The target is U6 snRNA-associated Sm-like protein LSm1.

Target sequence: MSFSNASLCDEVDKKLIVVLRDGKKFIGVMRTFDQFANIILQDTVERIYVGNCYSDKYLGVFFIRGDNVVILGEIVCLEYESIG

Starting nanobody, numbered sequentially along the chain: QVQLVESGGGSVQAGGSLRLSCAASGQTSLIVRIGWFRQAPGKEREGVAALLPLLPDTYYADSVKGRFTVSLDNAKNTVYLQMNSLKPEDTALYYCAARTAYDLARGRRTGGSYWGQGTQVTVSA

Structure prediction before any mutation:
């Protein structure tokens, strides 16, 4: 997988949701990444879904291989900057 | 790649209620945040309520907590904002806005910000 470093630079120090190929979902603050989109998250939880419920498993500092990532997006609550 | 169409705005007296709708179409599976923002004359645009479909979680501005409820109908790809106990201070142009994720499985960046045209809400004293 090839990925533009400029795209991920804007997401450093932001809280992200990361969805992996196996369907696992991680929430954490991205502190660093590399050219292969390998990433390190801080304050990381895995959200594990069972039926209609979920639990959060706390992982702390967590490494994710870029080739396992399907979706990566900033958890933006009410701060939504727009130009115009 | 995501289109948003708002409806439900109008005029109401203080204490009244309105429900706004935002129909989303296109690549809706990439939406990581969809919600409502508002802008009153002479003021900066502010977030009102948001929903994170992939989690899911909801968030509210302090000024609307307890009065407004955001919800999602996944079958219709439609987000609602139920606004109760409306105040003149709620008068604003209300926008539906969505932010999409990066789709890394296909080696392409598809993240972006998408806005509806807005719907006017006017609350008279």
């Amino acid at each position: 997988m090839s990925f533009s470093n400029a795209s991920l630079c804007d997401e450093v120090d932001k809280k992200l949701i990361v969805v992996l190929r196996d369907g696992k979902k991680f929430i954490g603050v991205m502190r660093t990444f590399d050219q292969f989109a390998n990433i390190i998250l801080q304050d990381t939880v895995e959200r594990i879904y069972v039926g209609n419920c979920y639990s959060d498993k706390y992982l702390g500092v967590f490494f994710i291989r870029g080739d396992n990532v399907v979706i990566l997006g900033e958890i933006v609550c009410l701060e939504y900057e727009s130009i115009g | 790649q995501v289109q948003l169409v708002e409806s439900g705005g109008g005029s109401v007296q203080a204490g009244g209620s309105l429900r706004l709708s935002c129909a989303a179409s296109g690549q809706t599976s990439l939406i990581v945040r969809i919600g409502w923002f508002r802008q009153a004359p002479g003021k900066e645009r502010e977030g009102v309520a948001a929903l994170l479909p992939l989690l899911p979680d909801t968030y509210y501005a302090d000024s609307v907590k307890g009065r407004f409820t955001v919800s999602l109908d996944n079958a219709k790809n439609t987000v609602y904002l139920q606004m109760n106990s409306l105040k003149p201070e709620d008068t604003a142009l209300y926008y539906c806005a969505a932010r999409t994720a990066y789709d890394l499985a296909r080696g392409r960046r598809t993240g972006g910000s998408y806005w509806g045209q807005g719907t006017q809400v006017t609350v008279s004293a």

Nothing here was measured in a binding experiment: all structures and outcomes are computational predictions.

## Design 1: Leu52Gly

Leu52, in the nanobody's CDR2, only grazes target Ile75 and Val76. Replacing it with glycine scores far below the starting design, and no reliable binding arrangement emerges. With so little direct contact, the leucine may matter mainly for supporting its own loop.

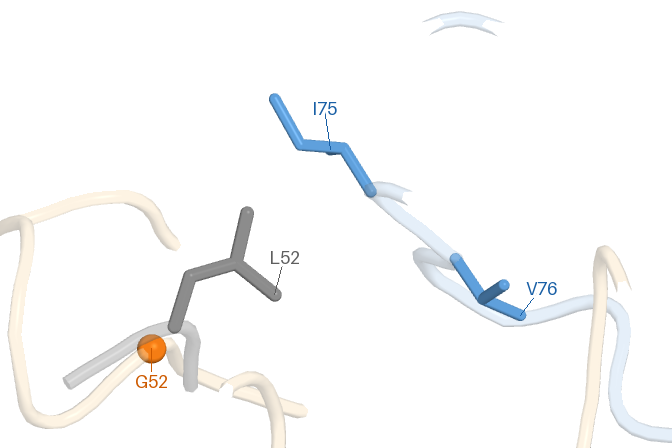
Leu52Gly overlaid on the earlier pose near target Ile75 and Val76, with the old side chain gray, the new residue orange and the target blue. In every panel, a dashed line is a polar contact in that particular model; only those that persist from model to model count as bonds in the text.

## Design 2: Arg33Gly

Arg33 in CDR1 lies against target Val76 and hydrogen-bonds to the backbone of Cys77. The glycine variant is predicted to bind much more weakly. It cannot be placed on the target with confidence, probably because glycine offers no side chain for either interaction.

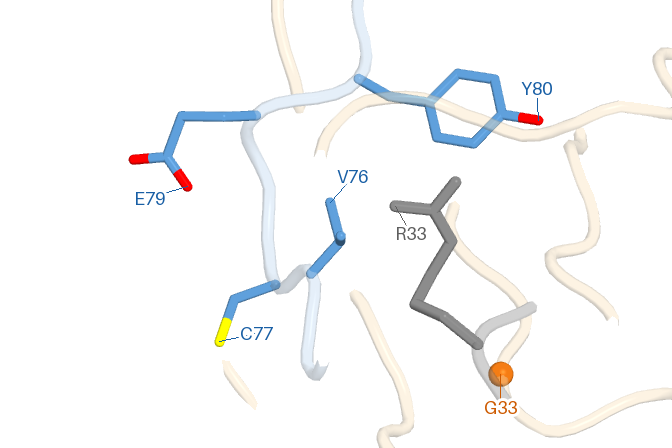
Arg33Gly overlaid on the earlier pose beside target Val76, Cys77, Glu79 and Tyr80.

## Design 3: Val32Phe

Val32, also in CDR1, makes faint contact with target Ile17, Gly73 and Glu74. Phenylalanine here ranks far lower and leaves the complex poorly defined. An aromatic ring may be too large for the space.

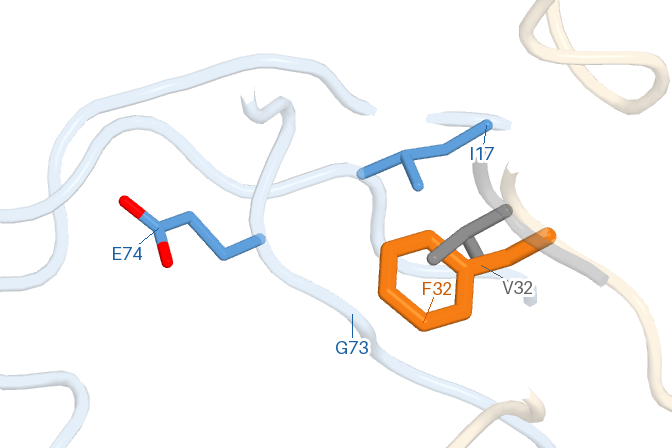
Val32Phe with target Ile17, Gly73 and Glu74.

## Design 4: Arg109Tyr

Arg109 in CDR3 just brushes target Ser7. The mutation to tyrosine is predicted to be advantageous, and this design becomes the current lead. The new ring rests on target Ala6, suggesting that a flat, largely nonpolar side chain suits this N-terminal loop.

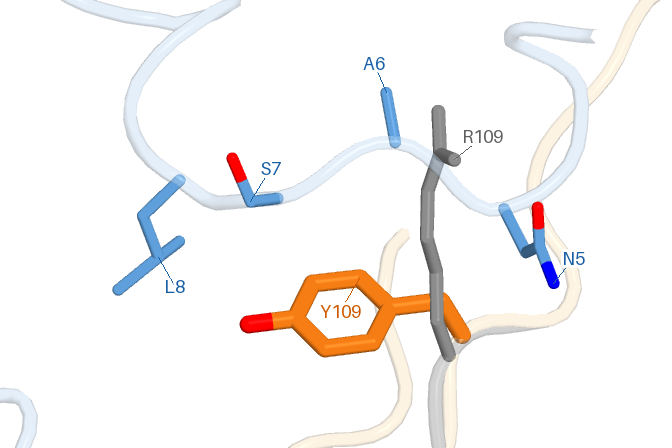
Arg109Tyr beside target Asn5, Ala6, Ser7 and Leu8.

## Design 5: Gly111Arg

Gly111 in CDR3 has no consistent contact with the target. With arginine here, the nanobody is predicted to bind more tightly, so the current lead now carries both Arg109Tyr and Gly111Arg. Arg111 forms salt bridges with target Asp10 and Glu11 and leans on Glu11, although it also approaches the positive Lys14. Charge pairing may contribute, but the benefit could also come from replacing a flexible glycine.

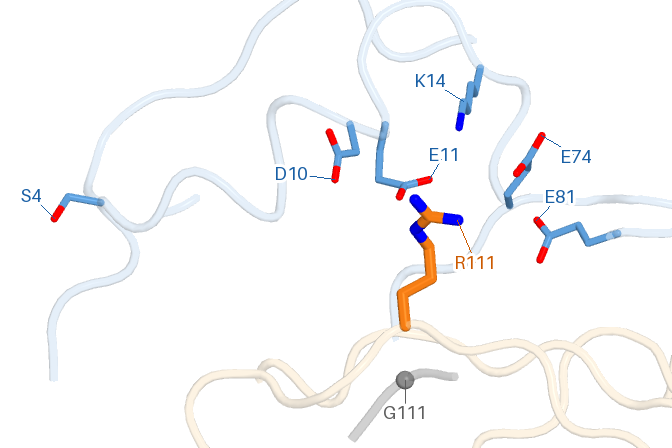
Gly111Arg with nearby target residues, including Asp10, Glu11 and Lys14.

## Design 6: Ala50Met

Ala50 in CDR2 lightly touches target Cys77 and Leu78. Methionine scores far below the current lead. It packs against Leu78, but nanobody Phe37 loses that same partner and Arg33 loses its hydrogen bond to Cys77. Despite some new contacts elsewhere, the longer side chain seems to displace the target's C-terminal segment.

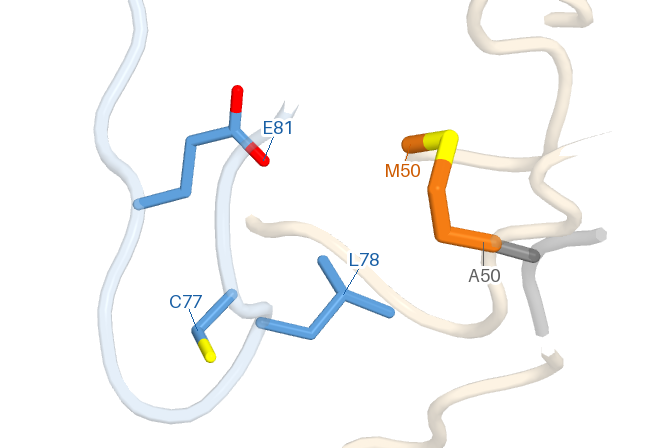
Ala50Met near target Cys77, Leu78 and Glu81.

## Design 7: Ala101Ser

Ala101 in CDR3 skims target Ile71, Leu72 and Gly73. Changing it to serine is predicted to be highly damaging. Its own contacts look unchanged, but the backbone hydrogen bond between nanobody Ala105 and target Val70 is among those lost. A hydroxyl may be hard to accommodate beside this nonpolar strand.

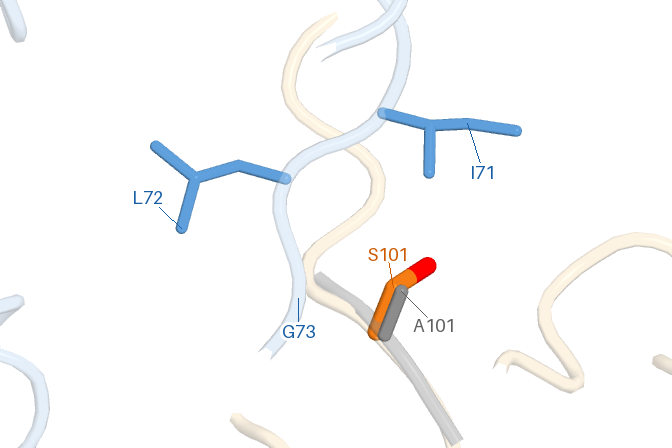
Ala101Ser next to target Ile71, Leu72 and Gly73.

## Design 8: Arg99Gln

Arg99 in CDR3 forms salt bridges with target Glu74 and Glu81 and packs against Val76. The glutamine variant is predicted to bind more weakly. Gln99 makes no lasting contact, and the nanobody's hold on target Cys77 and Leu78 loosens. A shorter, neutral side chain apparently cannot replace arginine between these acidic residues.

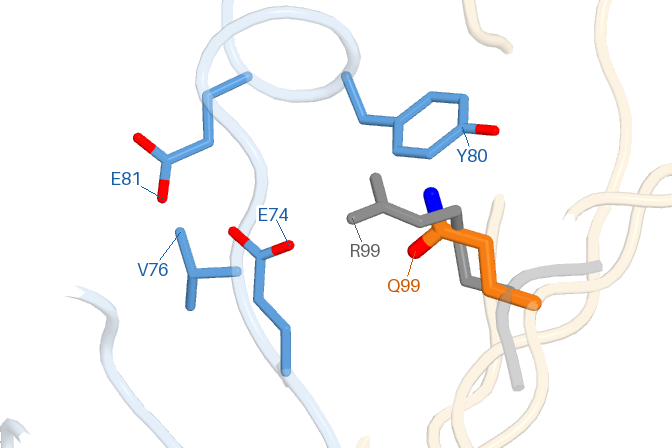
Arg99Gln with target Glu74, Val76, Tyr80 and Glu81.

## Design 9: Arg33Asn

In the current lead, nanobody Arg33 rests on target Val76 and hydrogen-bonds to the backbone of Cys77 and Glu79. Asparagine ranks lower. It bonds instead to the backbone of Glu74 and Val76 and packs against Val76 and Tyr80, while nanobody Leu54 loses its hydrogen bond to target Tyr49. Arginine's reach probably allows a better overall fit.

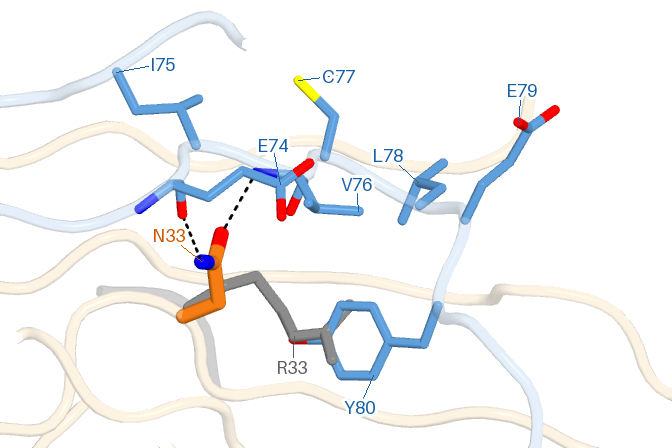
Arg33Asn along the target segment from Glu74 to Tyr80.

## Design 10: Tyr102Thr

Tyr102 in CDR3 packs against target Ser7, Leu8, Glu11 and Leu72, hydrogen-bonds to Glu11 and the Ser7 backbone, and pairs its backbone with that of Leu72. Threonine is predicted to be tolerated, scoring about level with the current lead, which is retained. Thr102 keeps the backbone pairing and touches target Phe3, while nanobody Tyr109 gains a hydrogen bond to target Asp10. The main chain may matter more here than the ring, or the new contacts may compensate.

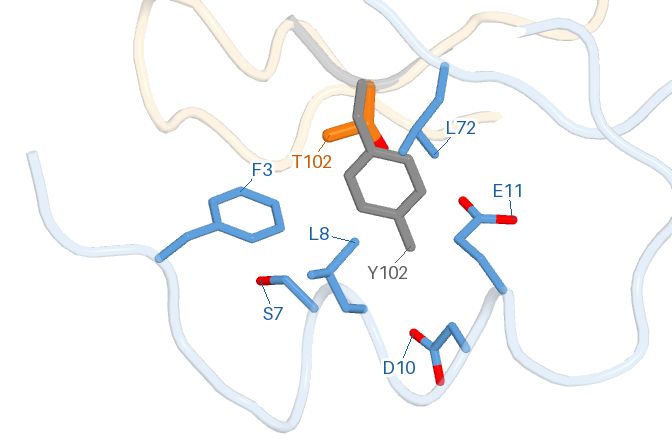
Tyr102Thr among target residues including Phe3, Ser7, Glu11 and Leu72.

## Design 11: Ser113Arg

Ser113 in CDR3 makes no persistent contact with the target. The arginine variant ranks far lower. Arg113 only grazes target Glu81 and Ser82, while nanobody Arg33 and Phe37 shift toward Glu81 and give up contacts with Cys77, Leu78 and Glu79. The added charge may draw the target's tail out of a more favorable position.

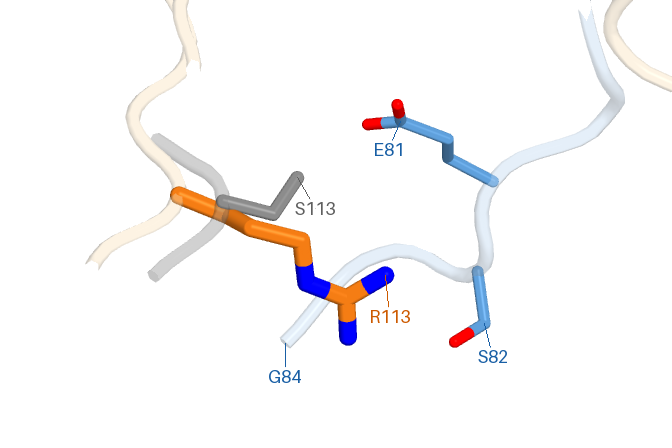
Ser113Arg near target Glu81, Ser82 and Gly84.

## Design 12: Leu54Tyr

Leu54 in CDR2 sits on target Ile17 and makes backbone hydrogen bonds to Lys25 and Tyr49. With tyrosine, the design is predicted to bind much more weakly. The ring spreads over Ile17, Val19 and Lys25, but the hydrogen bond to Lys25 disappears. The extra packing may come at the cost of the loop's seating.

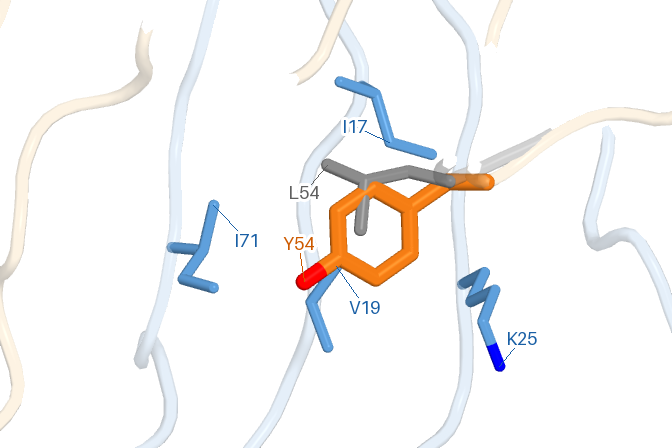
Leu54Tyr with target Ile17, Val19, Lys25 and Ile71.

## Design 13: Leu104Lys

Leu104 in CDR3 nestles against target Val69 and Leu72 and pairs its backbone with that of Val70. Lysine scores below the current lead. It keeps the pairing, packs against Phe3, Val69 and Val70, and hydrogen-bonds to the Gly66 backbone, but loses Leu72. This hydrophobic patch likely prefers a branched, uncharged side chain.

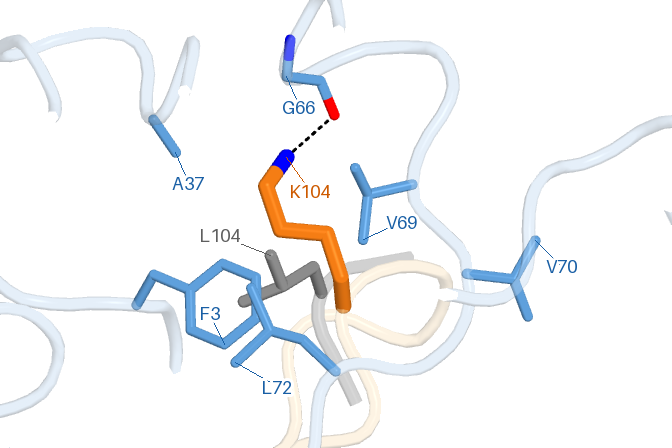
Leu104Lys among target residues including Phe3, Gly66, Val69, Val70 and Leu72.

## Design 14: Arg111Pro

Nanobody Arg111 forms salt bridges with target Asp10 and Glu11, close to Lys14. Proline ranks about the same, and the current lead keeps its arginine. Pro111 has no steady target contact, so the salt bridges appear dispensable. Both arginine and proline restrict the backbone more than glycine does, which may be what this position needs.

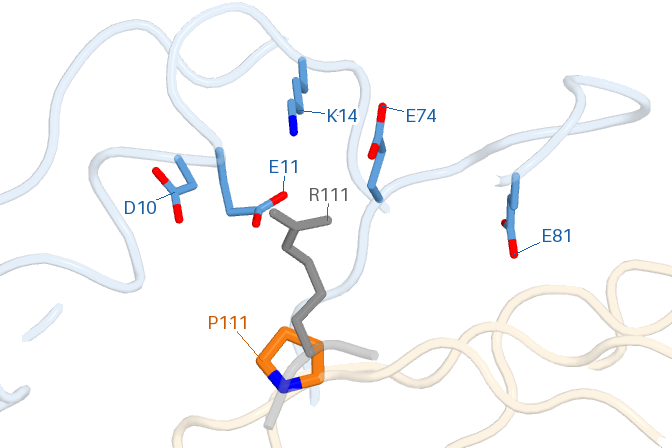
Arg111Pro with nearby target residues, including Asp10, Glu11 and Lys14.

## Design 15: Arg99Ile

This mutation puts isoleucine in place of nanobody Arg99, the partner of target Glu74, Val76 and Glu81. It is predicted to be severely damaging. Ile99 makes no stable contact, the nanobody shifts on the target, and its Arg33 lets go of Val76 and Cys77. As with glutamine, losing the long, positive side chain is the likely cause, and a branched hydrophobe seems to fit even less well.

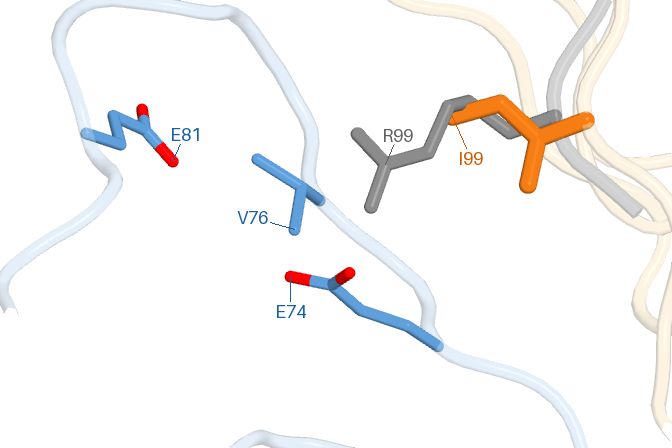
Arg99Ile with target Glu74, Val76 and Glu81.

## Design 16: Ala105Leu

Ala105 in CDR3 packs against target Val70 and shares a backbone hydrogen bond with it. Leucine is predicted to be roughly neutral and is not carried forward. It still touches Val70, but the hydrogen bond is lost. Its larger nonpolar surface may offset that loss.

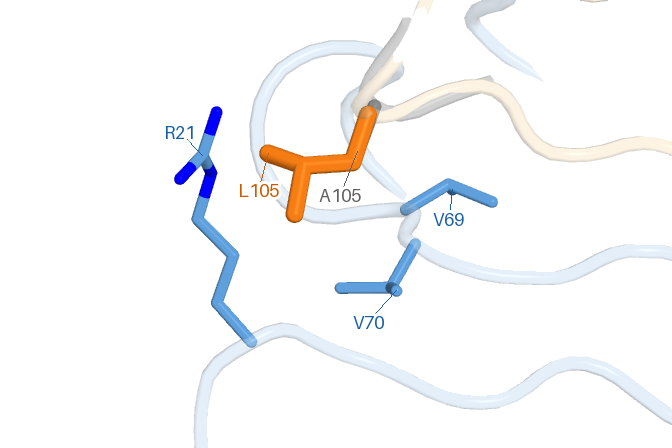
Ala105Leu near target Arg21, Val69 and Val70.

## Design 17: Leu54Pro

Proline now replaces nanobody Leu54, which covers target Ile17 and bonds through its backbone to Lys25 and Tyr49. The design scores far below the current lead, with no dependable model of the complex. Proline lacks an amide hydrogen and constrains the chain, so, like tyrosine, it probably upsets the backbone geometry needed here.

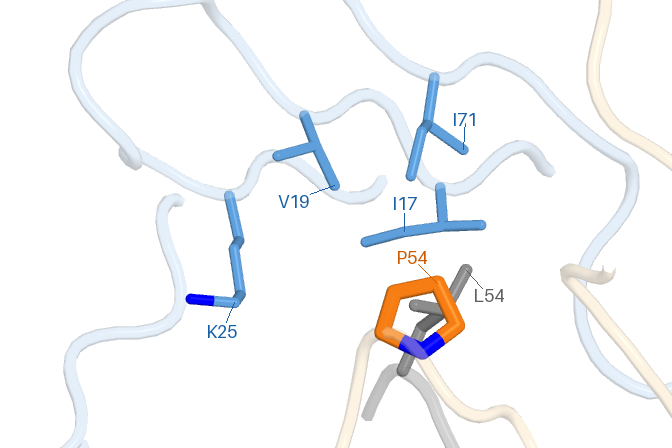
Leu54Pro with target Ile17, Val19, Lys25 and Ile71.

## Design 18: Asp103Gly

Asp103 in CDR3 has only marginal contact with target Val70. The glycine variant ranks lower. That faint contact remains, but the neighboring Tyr102 and Leu104 lose their packing against target Leu8 and Leu72, respectively. Glycine may loosen the loop that positions them.

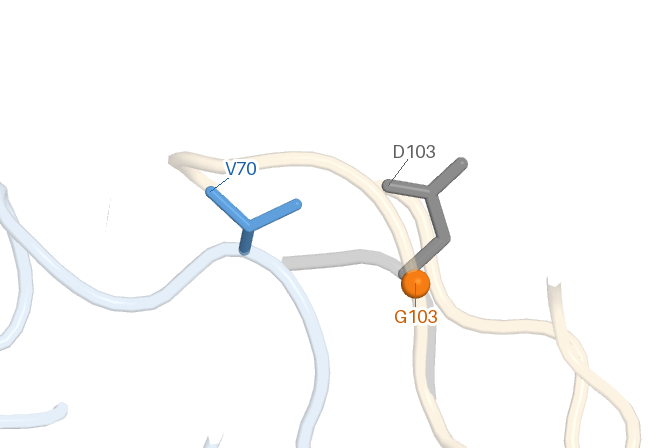
Asp103Gly beside target Val70.

## Design 19: Ser29Arg

Ser29 in CDR1 scarcely reaches target Ile71. With arginine, the nanobody is predicted to bind more tightly, and this design becomes the current lead. Arg29 is just as peripheral as the serine was, so the contacts do not explain the gain.

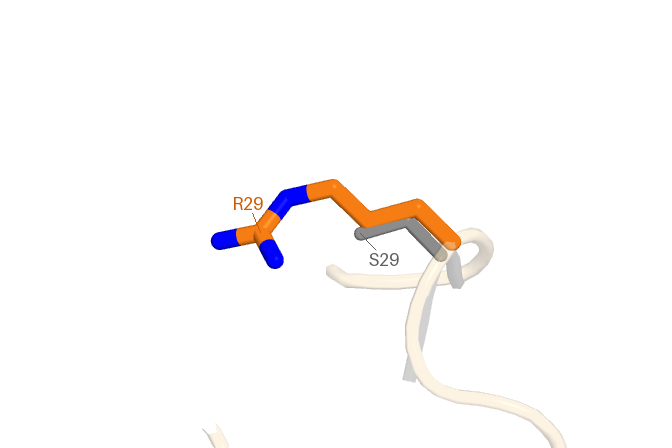
Ser29Arg, with no target residue close enough to be drawn.

## What the predictions favor

The best design combines Ser29Arg, Arg109Tyr and Gly111Arg. It ranks far above the starting nanobody, and its interface is modelled with confidence.

Final sequence: QVQLVESGGGSVQAGGSLRLSCAASGQTRLIVRIGWFRQAPGKEREGVAALLPLLPDTYYADSVKGRFTVSLDNAKNTVYLQMNSLKPEDTALYYCAARTAYDLARGRYTRGSYWGQGTQVTVSA

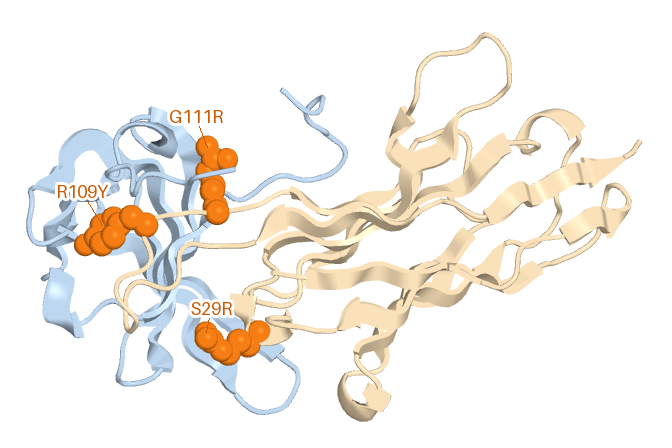
The final complex, with the target pale blue, the nanobody pale orange and the mutated side chains shown as orange spheres.

The predictions favor a binder that follows the target from Val69 into its C-terminal tail. Nanobody residues 102, 104 and 105 pair with the backbone of target Leu72 and Val70, and position 104 prefers leucine to lysine against Val69 and Leu72. Arginine is favored at nanobody position 99, facing target Glu74 and Glu81, and at position 33, reaching the backbone of Cys77 and Glu79. Nanobody Phe37, Arg45, Tyr59 and Trp115 also cradle this tail, though they were not varied. In CDR2, Leu54 and Leu55 cover target Ile17, Ile27 and Ile75 while hydrogen-bonding through their backbones.

The predicted gains come from positions that initially make little contact: tyrosine at nanobody position 109 against the target's N-terminal loop, arginine or proline rather than glycine at 111, and arginine at 29. Threonine at 102 and leucine at 105 are tolerated.

The predictions argue against extra bulk at nanobody positions 32, 50 and 54, proline at 54, a hydroxyl at 101, arginine at 113, and glycine at 33, 52 or 103. Even a residue that hardly touches the target can be costly to change, and a new contact is worth little if it unseats the existing ones.